# Side-chain replacements in a minibinder against a CRISPR type III-associated protein

The site on this target, a CRISPR type III-associated protein domain-containing protein from Actinomycetes, mixes nonpolar side chains with arginines and carboxylates. A binder must cover the former without stripping water from charges it cannot pair. All structures and outcomes here are computed predictions, and none is an experimental measurement.

Target sequence: MVALTTAPQPQQLVVRIEFHGPFRVGTGLTRLGVATVDDDNPLPSASLKGLMRASARRLLPDGGLLIDQVFGAARRPSPWYWSDAVFPHDGVTRKPRARIAIDAELGVAQENHLFVADEHWARTAEFTVTKAAPLSPDETDEHLTVLACAAAGVHSLGGDRRRGLGWVTCTPLVPRLDDALLDRFEALRARTSAAASARPAPPTPRQTSSTARQEAHRG

Starting binder sequence: GSAPDFSEALRALRSGEVTVDEVQAQYDKLERENPDAAEESEQLGAMLNLLRVLEERSRERARQ

Predicted starting complex, target first:
């Protein structure tokens, strides 16, 4: 490693969020089973972490151990800290949205069956994931590679009213997603996939459901 | 396999053989024809988002 004019190894992920439509976050009281968020914190750290963990699982299907090392597990806290999303000045508004319900009895929908549902509107936000426990330089680079790609893989905040309302683009600003980072991520994918393939398959039927039974009899 | 290989899709995108929109069209077709493959569809969706971010950076580089 040659010392350059660039900064030393990053110790955090910085992500820009661009919103492509309205979103609803943390308004699912008991129905969603998550804590209610107020208008002062519309996109909390726990939601961002969960979205990124799900993205990491999709991008690294055989990488469960590495994902647990980065995001934490029941007996292993994450070495990283997620911030809440920070919005620019005047960056979030709440707008009511009328919805129409149809009266099934007579098919007349125009009576008093409109519902108002709150939506949040924003253009951009930013959040960070900061190292909060000691890691070697190699571990730090490995974790940031996973975190950056996981962030880039996020495309929805939830609230699927049509076909992915709440569409977003999450762009890593630090470290930037470039060809070198993606090459390192592909090496991680290959490594985790090779380790999973070397493990003996458990002695189970061909499928977990009734598919194995069907093959045995239809063959 | 019904799911495209990430490394093959990335190689084709990086070489200019395909665009992210072309890969998206293949994904949409797969999802339409295989509605029971939700886990594979979610994996491909995350891959496509990552590749869209990379493609946008490539276009920025080409303009400089």
């Amino acid at each position: 490693m040659v010392a350059l004019t660039t900064a030393p190894q990053p110790q955090q992920l910085v992500v820009r969020i661009e919103f492509h439509g309205p979103f609803r976050v943390g308004t699912g009281l008991t129905r969603l089973g998550v804590a209610t968020v107020d208008d002062d914190n519309p996109l909390p750290s726990a939601s961002l972490k969960g979205l990124m963990r799900a993205s990491a699982r999709r991008l690294l299907p055989d990488g469960g151990l590495l994902i647990d090392q980065v995001f934490g597990a029941a007996r292993r806290p994450s070495p990283w800290y997620w911030s809440d999303a920070v919005f620019p000045h005047d960056g979030v508004t709440r707008k009511p949205r009328a919805r129409i319900a149809i009266d099934a009895e007579l098919g007349v929908a125009q009576e008093n069956h409109l519902f108002v549902a709150d939506e949040h509107w924003a253009r951009t936000a930013e959040f960070t994931v900061t190292k909060a426990a000691p890691l070697s330089p190699d571990e730090t680079d490995e974790h940031l590679t996973v975190l950056a790609c996981a962030a880039a893989g996020v495309h929805s905040l939830g609230g699927d009213r049509r076909r992915g309302l709440g569409w977003v683009t999450c762009t890593p600003l630090v470290p930037r997603l470039d060809d070198a980072l993606l090459d390192r991520f592909e090496a991680l994918r290959a490594r985790t996939s090779a380790a999973a393939s070397a493990r003996p398959a458990p002695p189970t039927p061909r499928q977990t459901s009734s598919t194995a039974r069907q093959e045995a009899h239809r063959g | 396999g019904s799911a495209p290989d990430f490394s093959e899709a990335l190689r084709a995108l990086r070489s200019g053989e395909v665009t992210v929109d072309e890969v998206q069209a293949q994904y949409d077709k797969l999802e339409r024809e295989n509605p029971d493959a939700a886990e594979e569809s979610e994996q491909l969706g995350a891959m496509l988002n990552l590749l869209r971010v990379l493609e946008e950076r490539s276009r920025e580089r080409a303009r400089q």

The 64-residue binder meets the target through its first and third helices. Each candidate is built from, and compared with, the best design so far, called the incumbent. Replaced residues always belong to the binder.

## 1. Binder positions 10 and 60

With isoleucine in place of Leu10 and glutamine in place of Glu60, binding is likely to be comparable. In the first helix, isoleucine rests against target Leu182 and Glu186 just as leucine does, suggesting that either isomer suits this spot. Position 60 has no lasting contact in either form. The starting design remains the incumbent.

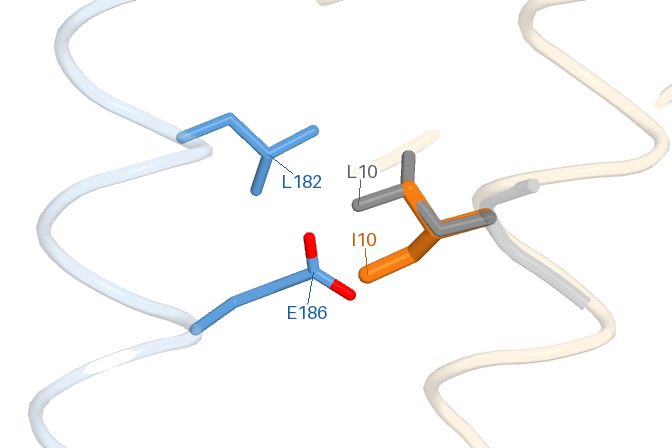
Isoleucine in place of Leu10 near target Leu182 and Glu186, with the old side chain gray, the new one orange and target residues blue. Each close-up shows one of several predicted models, with close polar atoms joined by dashes; the text follows the consensus of the predictions, so the two can differ.

## 2. Binder position 14

Under asparagine in place of Arg14, predicted affinity falls sharply. The arginine reaches from the first helix to form salt bridges with target Asp179 and Asp183. The candidate has no reliable modelled placement, plausibly because a short, neutral amide cannot satisfy these carboxylates. Arg14 stays.

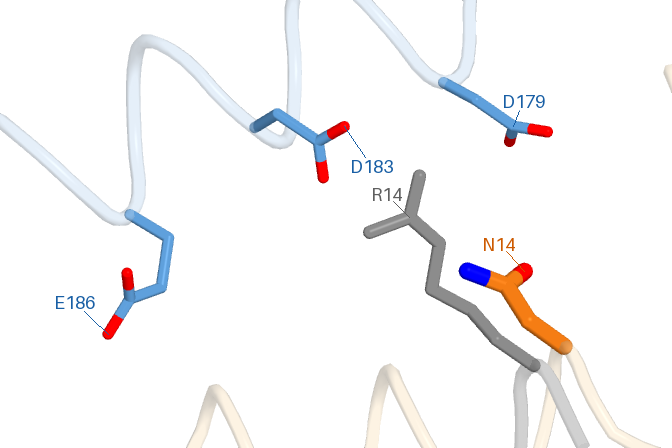
Asparagine in place of Arg14, with target Asp179, Asp183 and Glu186.

## 3. Binder position 54

The candidate with glutamate in place of Leu54 has far lower predicted affinity than the incumbent. This third-helix leucine lies against target Asp178 and Leu182. The new complex is too uncertain to interpret, but a carboxylate would probably be unwelcome between a nonpolar side chain and acidic neighbors. It is discarded.

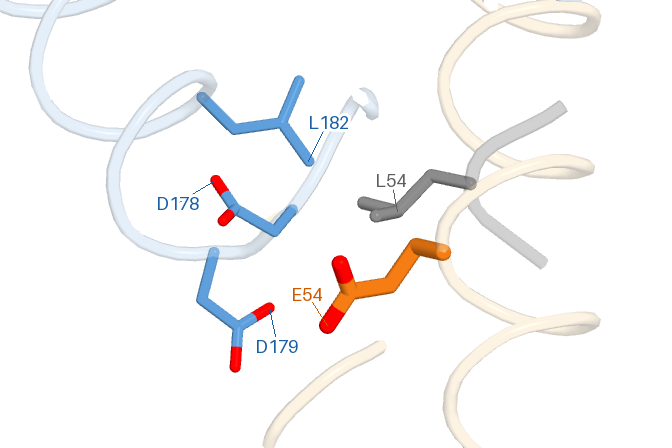
Glutamate in place of Leu54, with target Asp178, Asp179 and Leu182.

## 4. Binder positions 46 and 50

The predicted effect of glutamate in place of Ala46 and tyrosine in place of Leu50 is strongly detrimental. In the third helix, Ala46 meets target Arg58 and Leu59, while Leu50 nestles among target Cys149, Ala152 and Leu177. No dependable arrangement emerges for the candidate. Buried charge or excess bulk could be responsible, and neither replacement is kept.

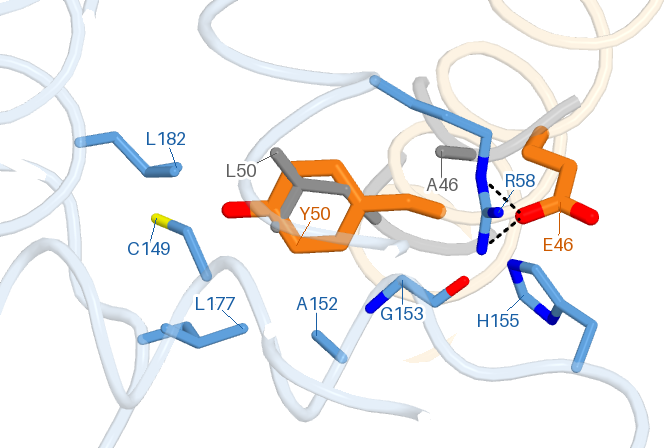
Glutamate in place of Ala46 and tyrosine in place of Leu50, with target residues including Arg58, Cys149, Ala152 and Leu177.

## 5. Binder positions 46 and 49

For threonine in place of Ala46 and serine in place of Asn49, the prediction is better binding. Threonine keeps alanine's contacts, extends to target Ser55 and Gly153, and hydrogen-bonds to target Arg58. Serine exchanges asparagine's hydrogen bonds, to target His155 and the Gly153 backbone, for bonds to the backbone of target Ala152 and Val154.

Small hydroxyl side chains seem suited to this close approach, although their separate contributions are unknown. The candidate becomes the incumbent.

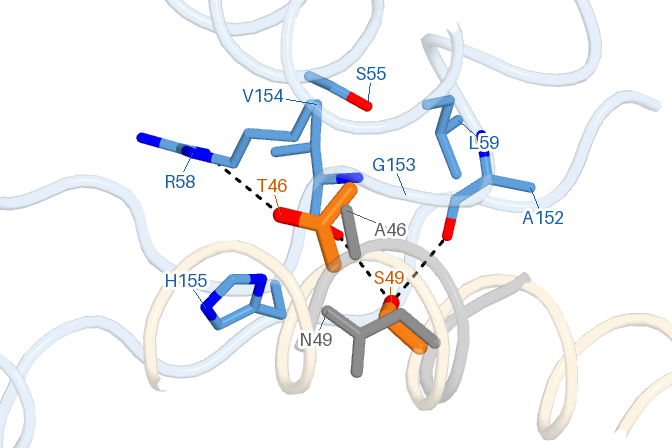
Threonine in place of Ala46 and serine in place of Asn49, with target Ser55, Arg58, Leu59 and Ala152 through His155.

## 6. Binder position 53

If alanine is put in place of Val53, binding is likely to be poorer. Valine sits against target Ala152, Thr171 and Leu177, whereas alanine only grazes Ala152, Cys170 and Leu177. Removing the branches probably leaves this patch underfilled, despite a new salt bridge from binder Glu60 to target Arg16. Valine is retained.

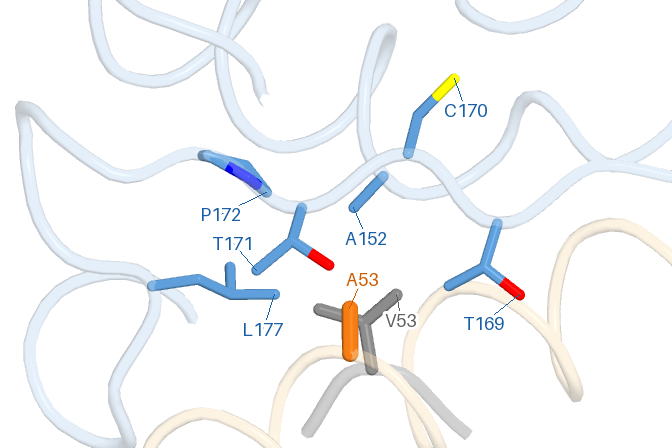
Alanine in place of Val53, with target residues including Ala152, Cys170, Thr171 and Leu177.

## 7. Binder positions 54 and 57

Under phenylalanine in place of Leu54 and asparagine in place of Arg57, predicted affinity rises. The incumbent's leucine touches target Leu177 and Leu182, and the ring additionally covers target Asp178 and Asp179. Arg57 holds a positive charge close to target Arg176, whereas asparagine hydrogen-bonds to that residue and to the target's Leu177 backbone.

Broader packing, relief of repulsion or both may account for the gain. Both replacements enter the incumbent.

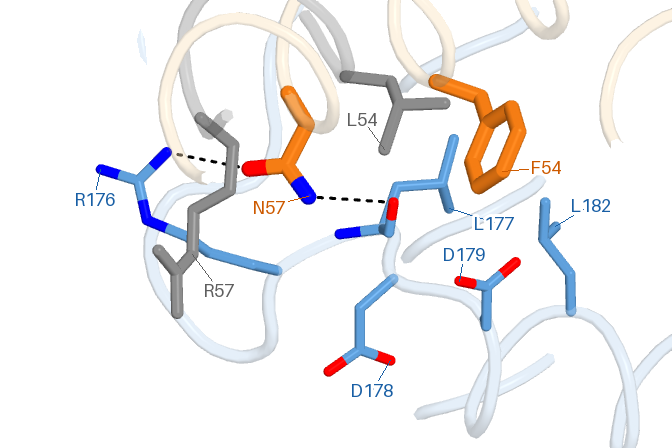
Phenylalanine in place of Leu54 and asparagine in place of Arg57, with target Arg176 through Asp179 and Leu182.

## 8. Binder positions 38 and 58

The candidate with isoleucine in place of Ala38 and methionine in place of Ser58 is similar to the incumbent in predicted affinity. Neither original third-helix residue engages the target steadily. Isoleucine also stays clear, and methionine merely brushes target Asp178 and Asp179, which offer it little nonpolar surface. The incumbent stands.

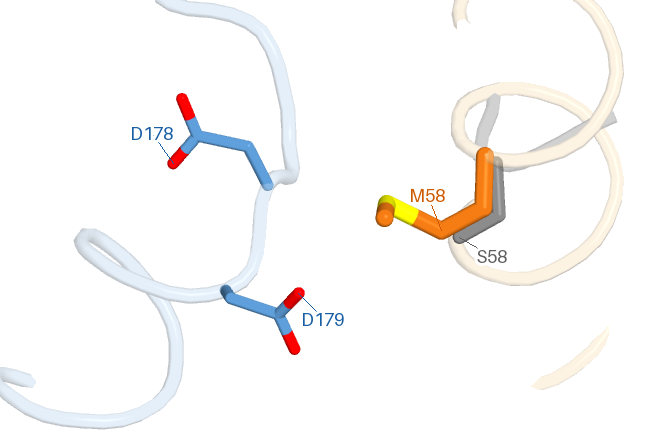
Methionine in place of Ser58, with target Asp178 and Asp179.

## 9. Binder positions 58 and 63

The predicted effect of methionine in place of Ser58 and glycine in place of Arg63 is neutral. Methionine again makes only glancing contact, here with target Asp179, and position 63 has no persistent partner before or after. Both appear peripheral, and neither replacement is adopted.

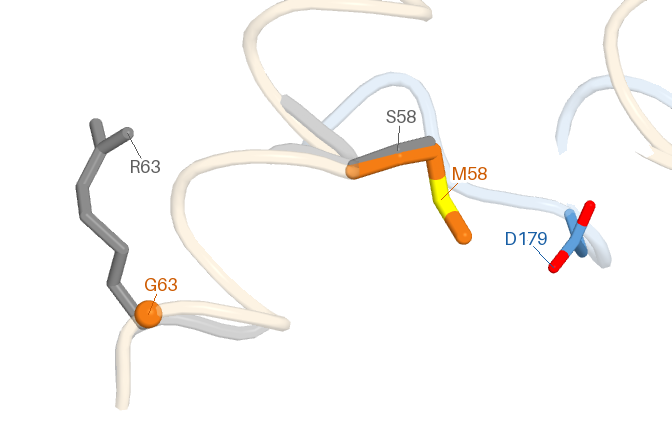
Methionine in place of Ser58 and glycine in place of Arg63, with target Asp179.

## 10. Binder positions 6 and 54

For methionine in place of Phe6 and histidine in place of Phe54, the prediction is worse binding. Phe6, in the first helix, lies against target Phe185 and Arg189; methionine keeps Arg189 but trades Phe185 for target Leu59. Histidine retains most of Phe54's contacts and hydrogen-bonds to target Asp179, while binder Leu50 loses some packing.

The loss may reflect the missing aromatic contact, the more polar ring or both. The phenylalanines stay.

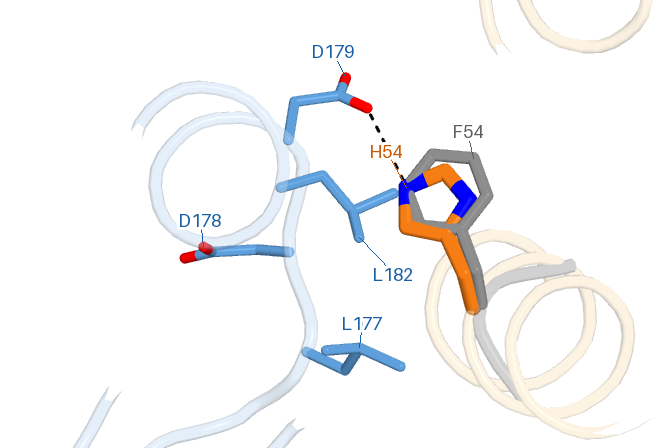
Histidine in place of Phe54, with target Leu177, Asp178, Asp179 and Leu182.

## 11. Binder position 6

If glutamate is put in place of Phe6, binding is likely to be poorer. It forms a salt bridge with target Arg189 but gives up the ring's packing against that residue and target Phe185. Binder Leu10 also leaves target Leu182. The ion pair apparently cannot repay the lost nonpolar contact, and Phe6 is kept.

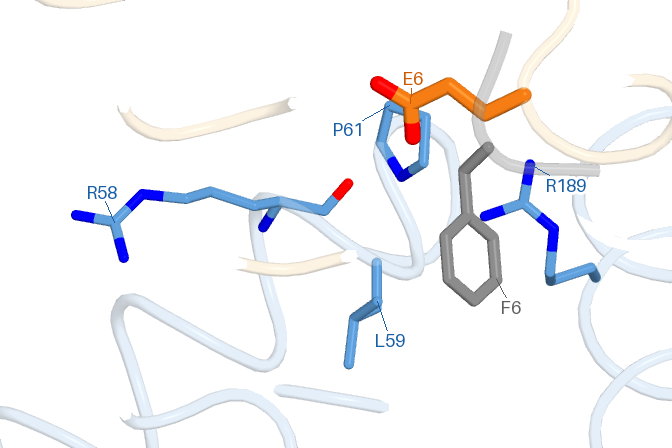
Glutamate in place of Phe6, with the old binder overlaid on the new pose and target Arg58, Leu59, Pro61 and Arg189 drawn.

## 12. Binder positions 1 and 3

Under phenylalanine in place of Gly1 and methionine in place of Ala3, predicted affinity is essentially unchanged. Both lie in the amino-terminal loop and make no sustained target contact before or after, so the added nonpolar surface seems to find no partner. The incumbent is unaltered.

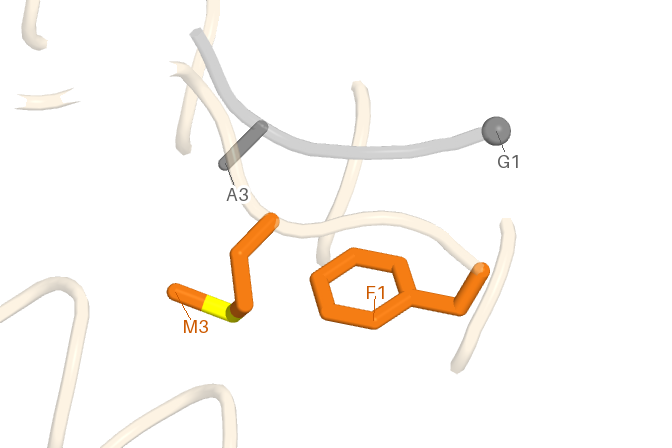
Phenylalanine in place of Gly1 and methionine in place of Ala3, with the old binder overlaid on the new pose and no target residue near enough to draw.

## 13. Binder positions 42 and 50

The candidate with phenylalanine in place of Glu42 and methionine in place of Leu50 has lower predicted affinity. The third-helix glutamate forms a salt bridge with target Arg58 and a hydrogen bond with target His155; phenylalanine instead leans on target Arg161. Methionine preserves most of leucine's contacts but swaps target Leu177 for Phe185.

Hydrogen bonds from binder Gln43 and Thr46 to target Arg58 also disappear. Disruption of this polar network is a plausible cause, though methionine may contribute. Neither replacement is retained.

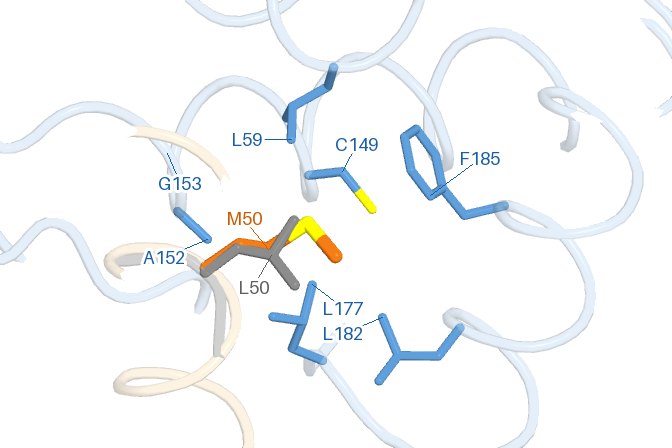
Methionine in place of Leu50, with target residues including Leu59, Cys149, Ala152, Leu177 and Phe185.

## 14. Binder position 61

The predicted effect of leucine in place of Arg61 is neutral. Near the binder's carboxyl terminus, the arginine forms a salt bridge with target Asp179, while leucine finds no steady contact. That bridge appears dispensable, perhaps because binder Arg14 already pairs with the same aspartate. The incumbent keeps Arg61.

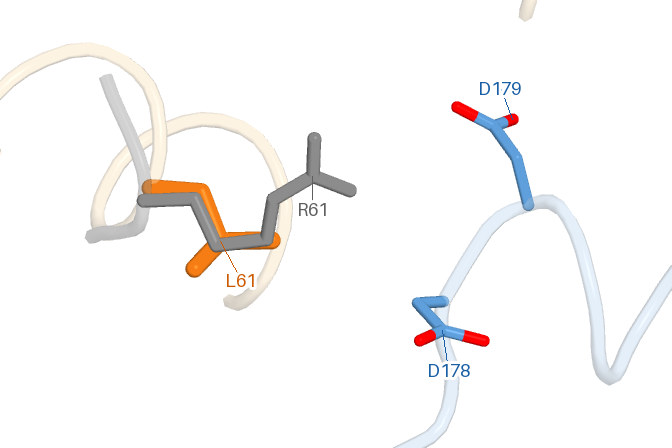
Leucine in place of Arg61, with target Asp178 and Asp179.

## 15. Binder positions 49 and 53

For alanine in place of Ser49 and leucine in place of Val53, the prediction is worse binding. Alanine still touches target Gly153 but cannot make serine's hydrogen bonds to the target backbone. Leucine keeps target Ala152 and Thr171 while exchanging Leu177 for Thr169, and the backbone hydrogen bond between binder Leu50 and target Ala152 is lost.

The missing hydroxyl or the longer side chain could each loosen the fit. Both replacements are dropped.

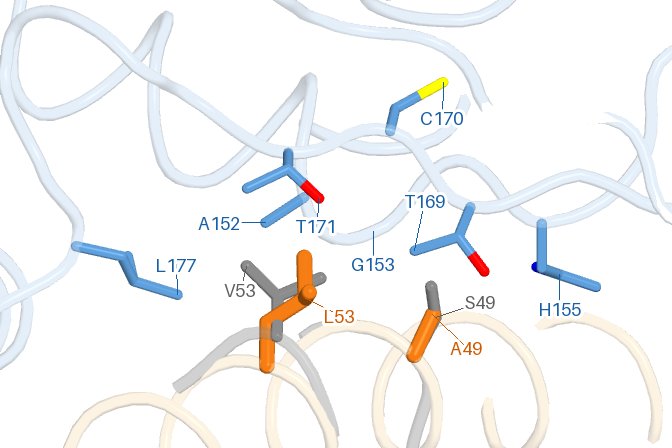
Alanine in place of Ser49 and leucine in place of Val53, with target residues including Ala152, Gly153, Thr169, Thr171 and Leu177.

## 16. Binder positions 5 and 6

With glutamate in place of Asp5 and asparagine in place of Phe6, binding is likely to be much poorer. The loop residue Asp5 only skims target Arg189, and glutamate has no stable contact. Asparagine touches Arg189 but not target Phe185, and binder Ser7 and Leu10 lose contacts with target Glu186 and Leu182, respectively.

Every replacement tried for Phe6 forfeits Phe185, which suggests that the ring matters, although a contribution from Glu5 cannot be excluded. The incumbent stands.

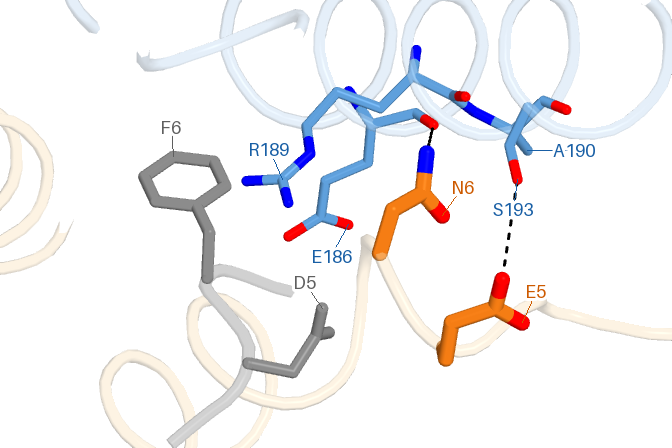
Glutamate in place of Asp5 and asparagine in place of Phe6, with the old binder overlaid on the new pose and target Glu186, Arg189, Ala190 and Ser193 drawn.

## 17. Binder positions 1 and 57

Under serine in place of Gly1 and phenylalanine in place of Asn57, predicted affinity holds about level. Position 1 remains unengaged. Phenylalanine gives up asparagine's hydrogen bonds but spreads across target Arg176, Leu177 and Asp178. Packing can apparently substitute for hydrogen bonding here, and neither side chain brings positive charge to Arg176. Gly1 and Asn57 remain.

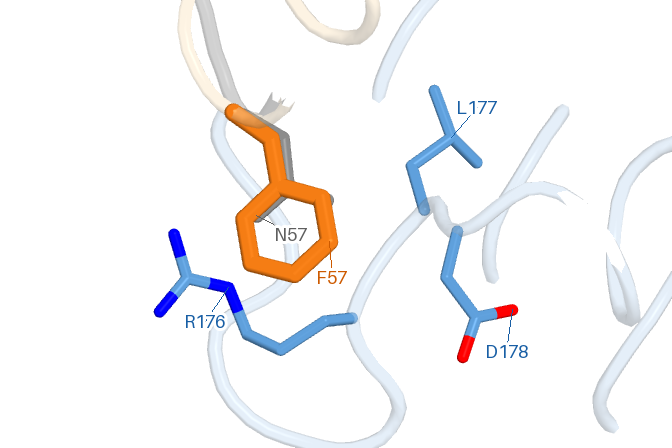
Phenylalanine in place of Asn57, with target Arg176, Leu177 and Asp178.

## 18. Binder position 55

The candidate with aspartate in place of Glu55 has higher predicted affinity. Neither third-helix carboxylate contacts the target steadily, and the only other difference is a lost hydrogen bond from binder Arg14 to the backbone of target Asp179. The contacts do not explain the gain. This candidate becomes the incumbent.

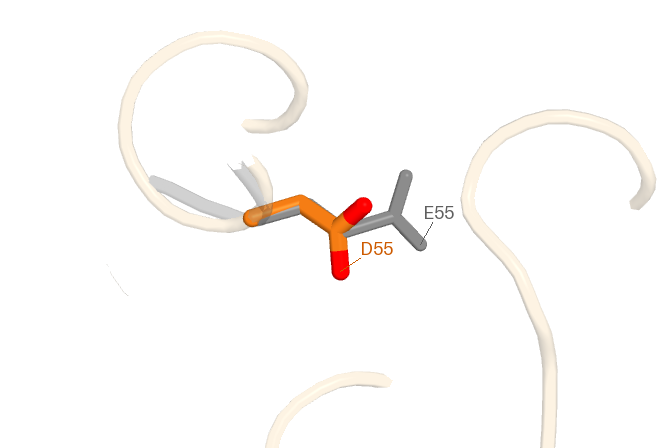
Aspartate in place of Glu55, with no target residue near enough to draw.

## What the predictions favor

The best design carries Thr46, Ser49, Phe54, Asn57 and Asp55. Its interface is confidently modelled, and it is predicted to bind far better than the starting design.

Final binder sequence: GSAPDFSEALRALRSGEVTVDEVQAQYDKLERENPDAAEESEQLGTMLSLLRVFDENSRERARQ

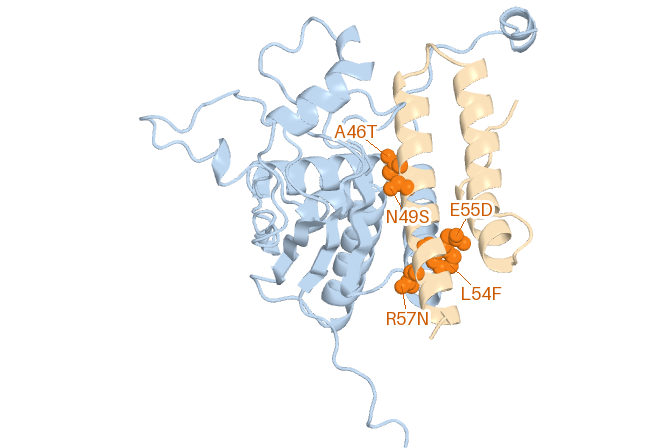
The final complex, with the target pale blue, the binder pale orange and side chains that differ from the start as orange spheres.

The predictions favor a nonpolar strip on the binder's third helix, with leucine at 50, valine at 53 and phenylalanine at 54 covering target Cys149, Ala152, Leu177 and Leu182. The first helix adds an aromatic ring at 6 against target Phe185, and leucine or isoleucine at 10.

Among the binder's polar positions, they favor arginine at 14 for target Asp179 and Asp183, glutamate at 42 for target Arg58, small hydroxyl side chains at 46 and 49, and an uncharged residue at 57 beside target Arg176. Several of these preferences rest on paired replacements, and the one for Asp55 is unexplained.

They disfavor glutamate at binder positions 6 and 54, shrinking Val53, removing Arg14, and combining charge at 46 with a bulky ring at 50. Nonpolar bulk added at the binder's periphery brings no predicted benefit.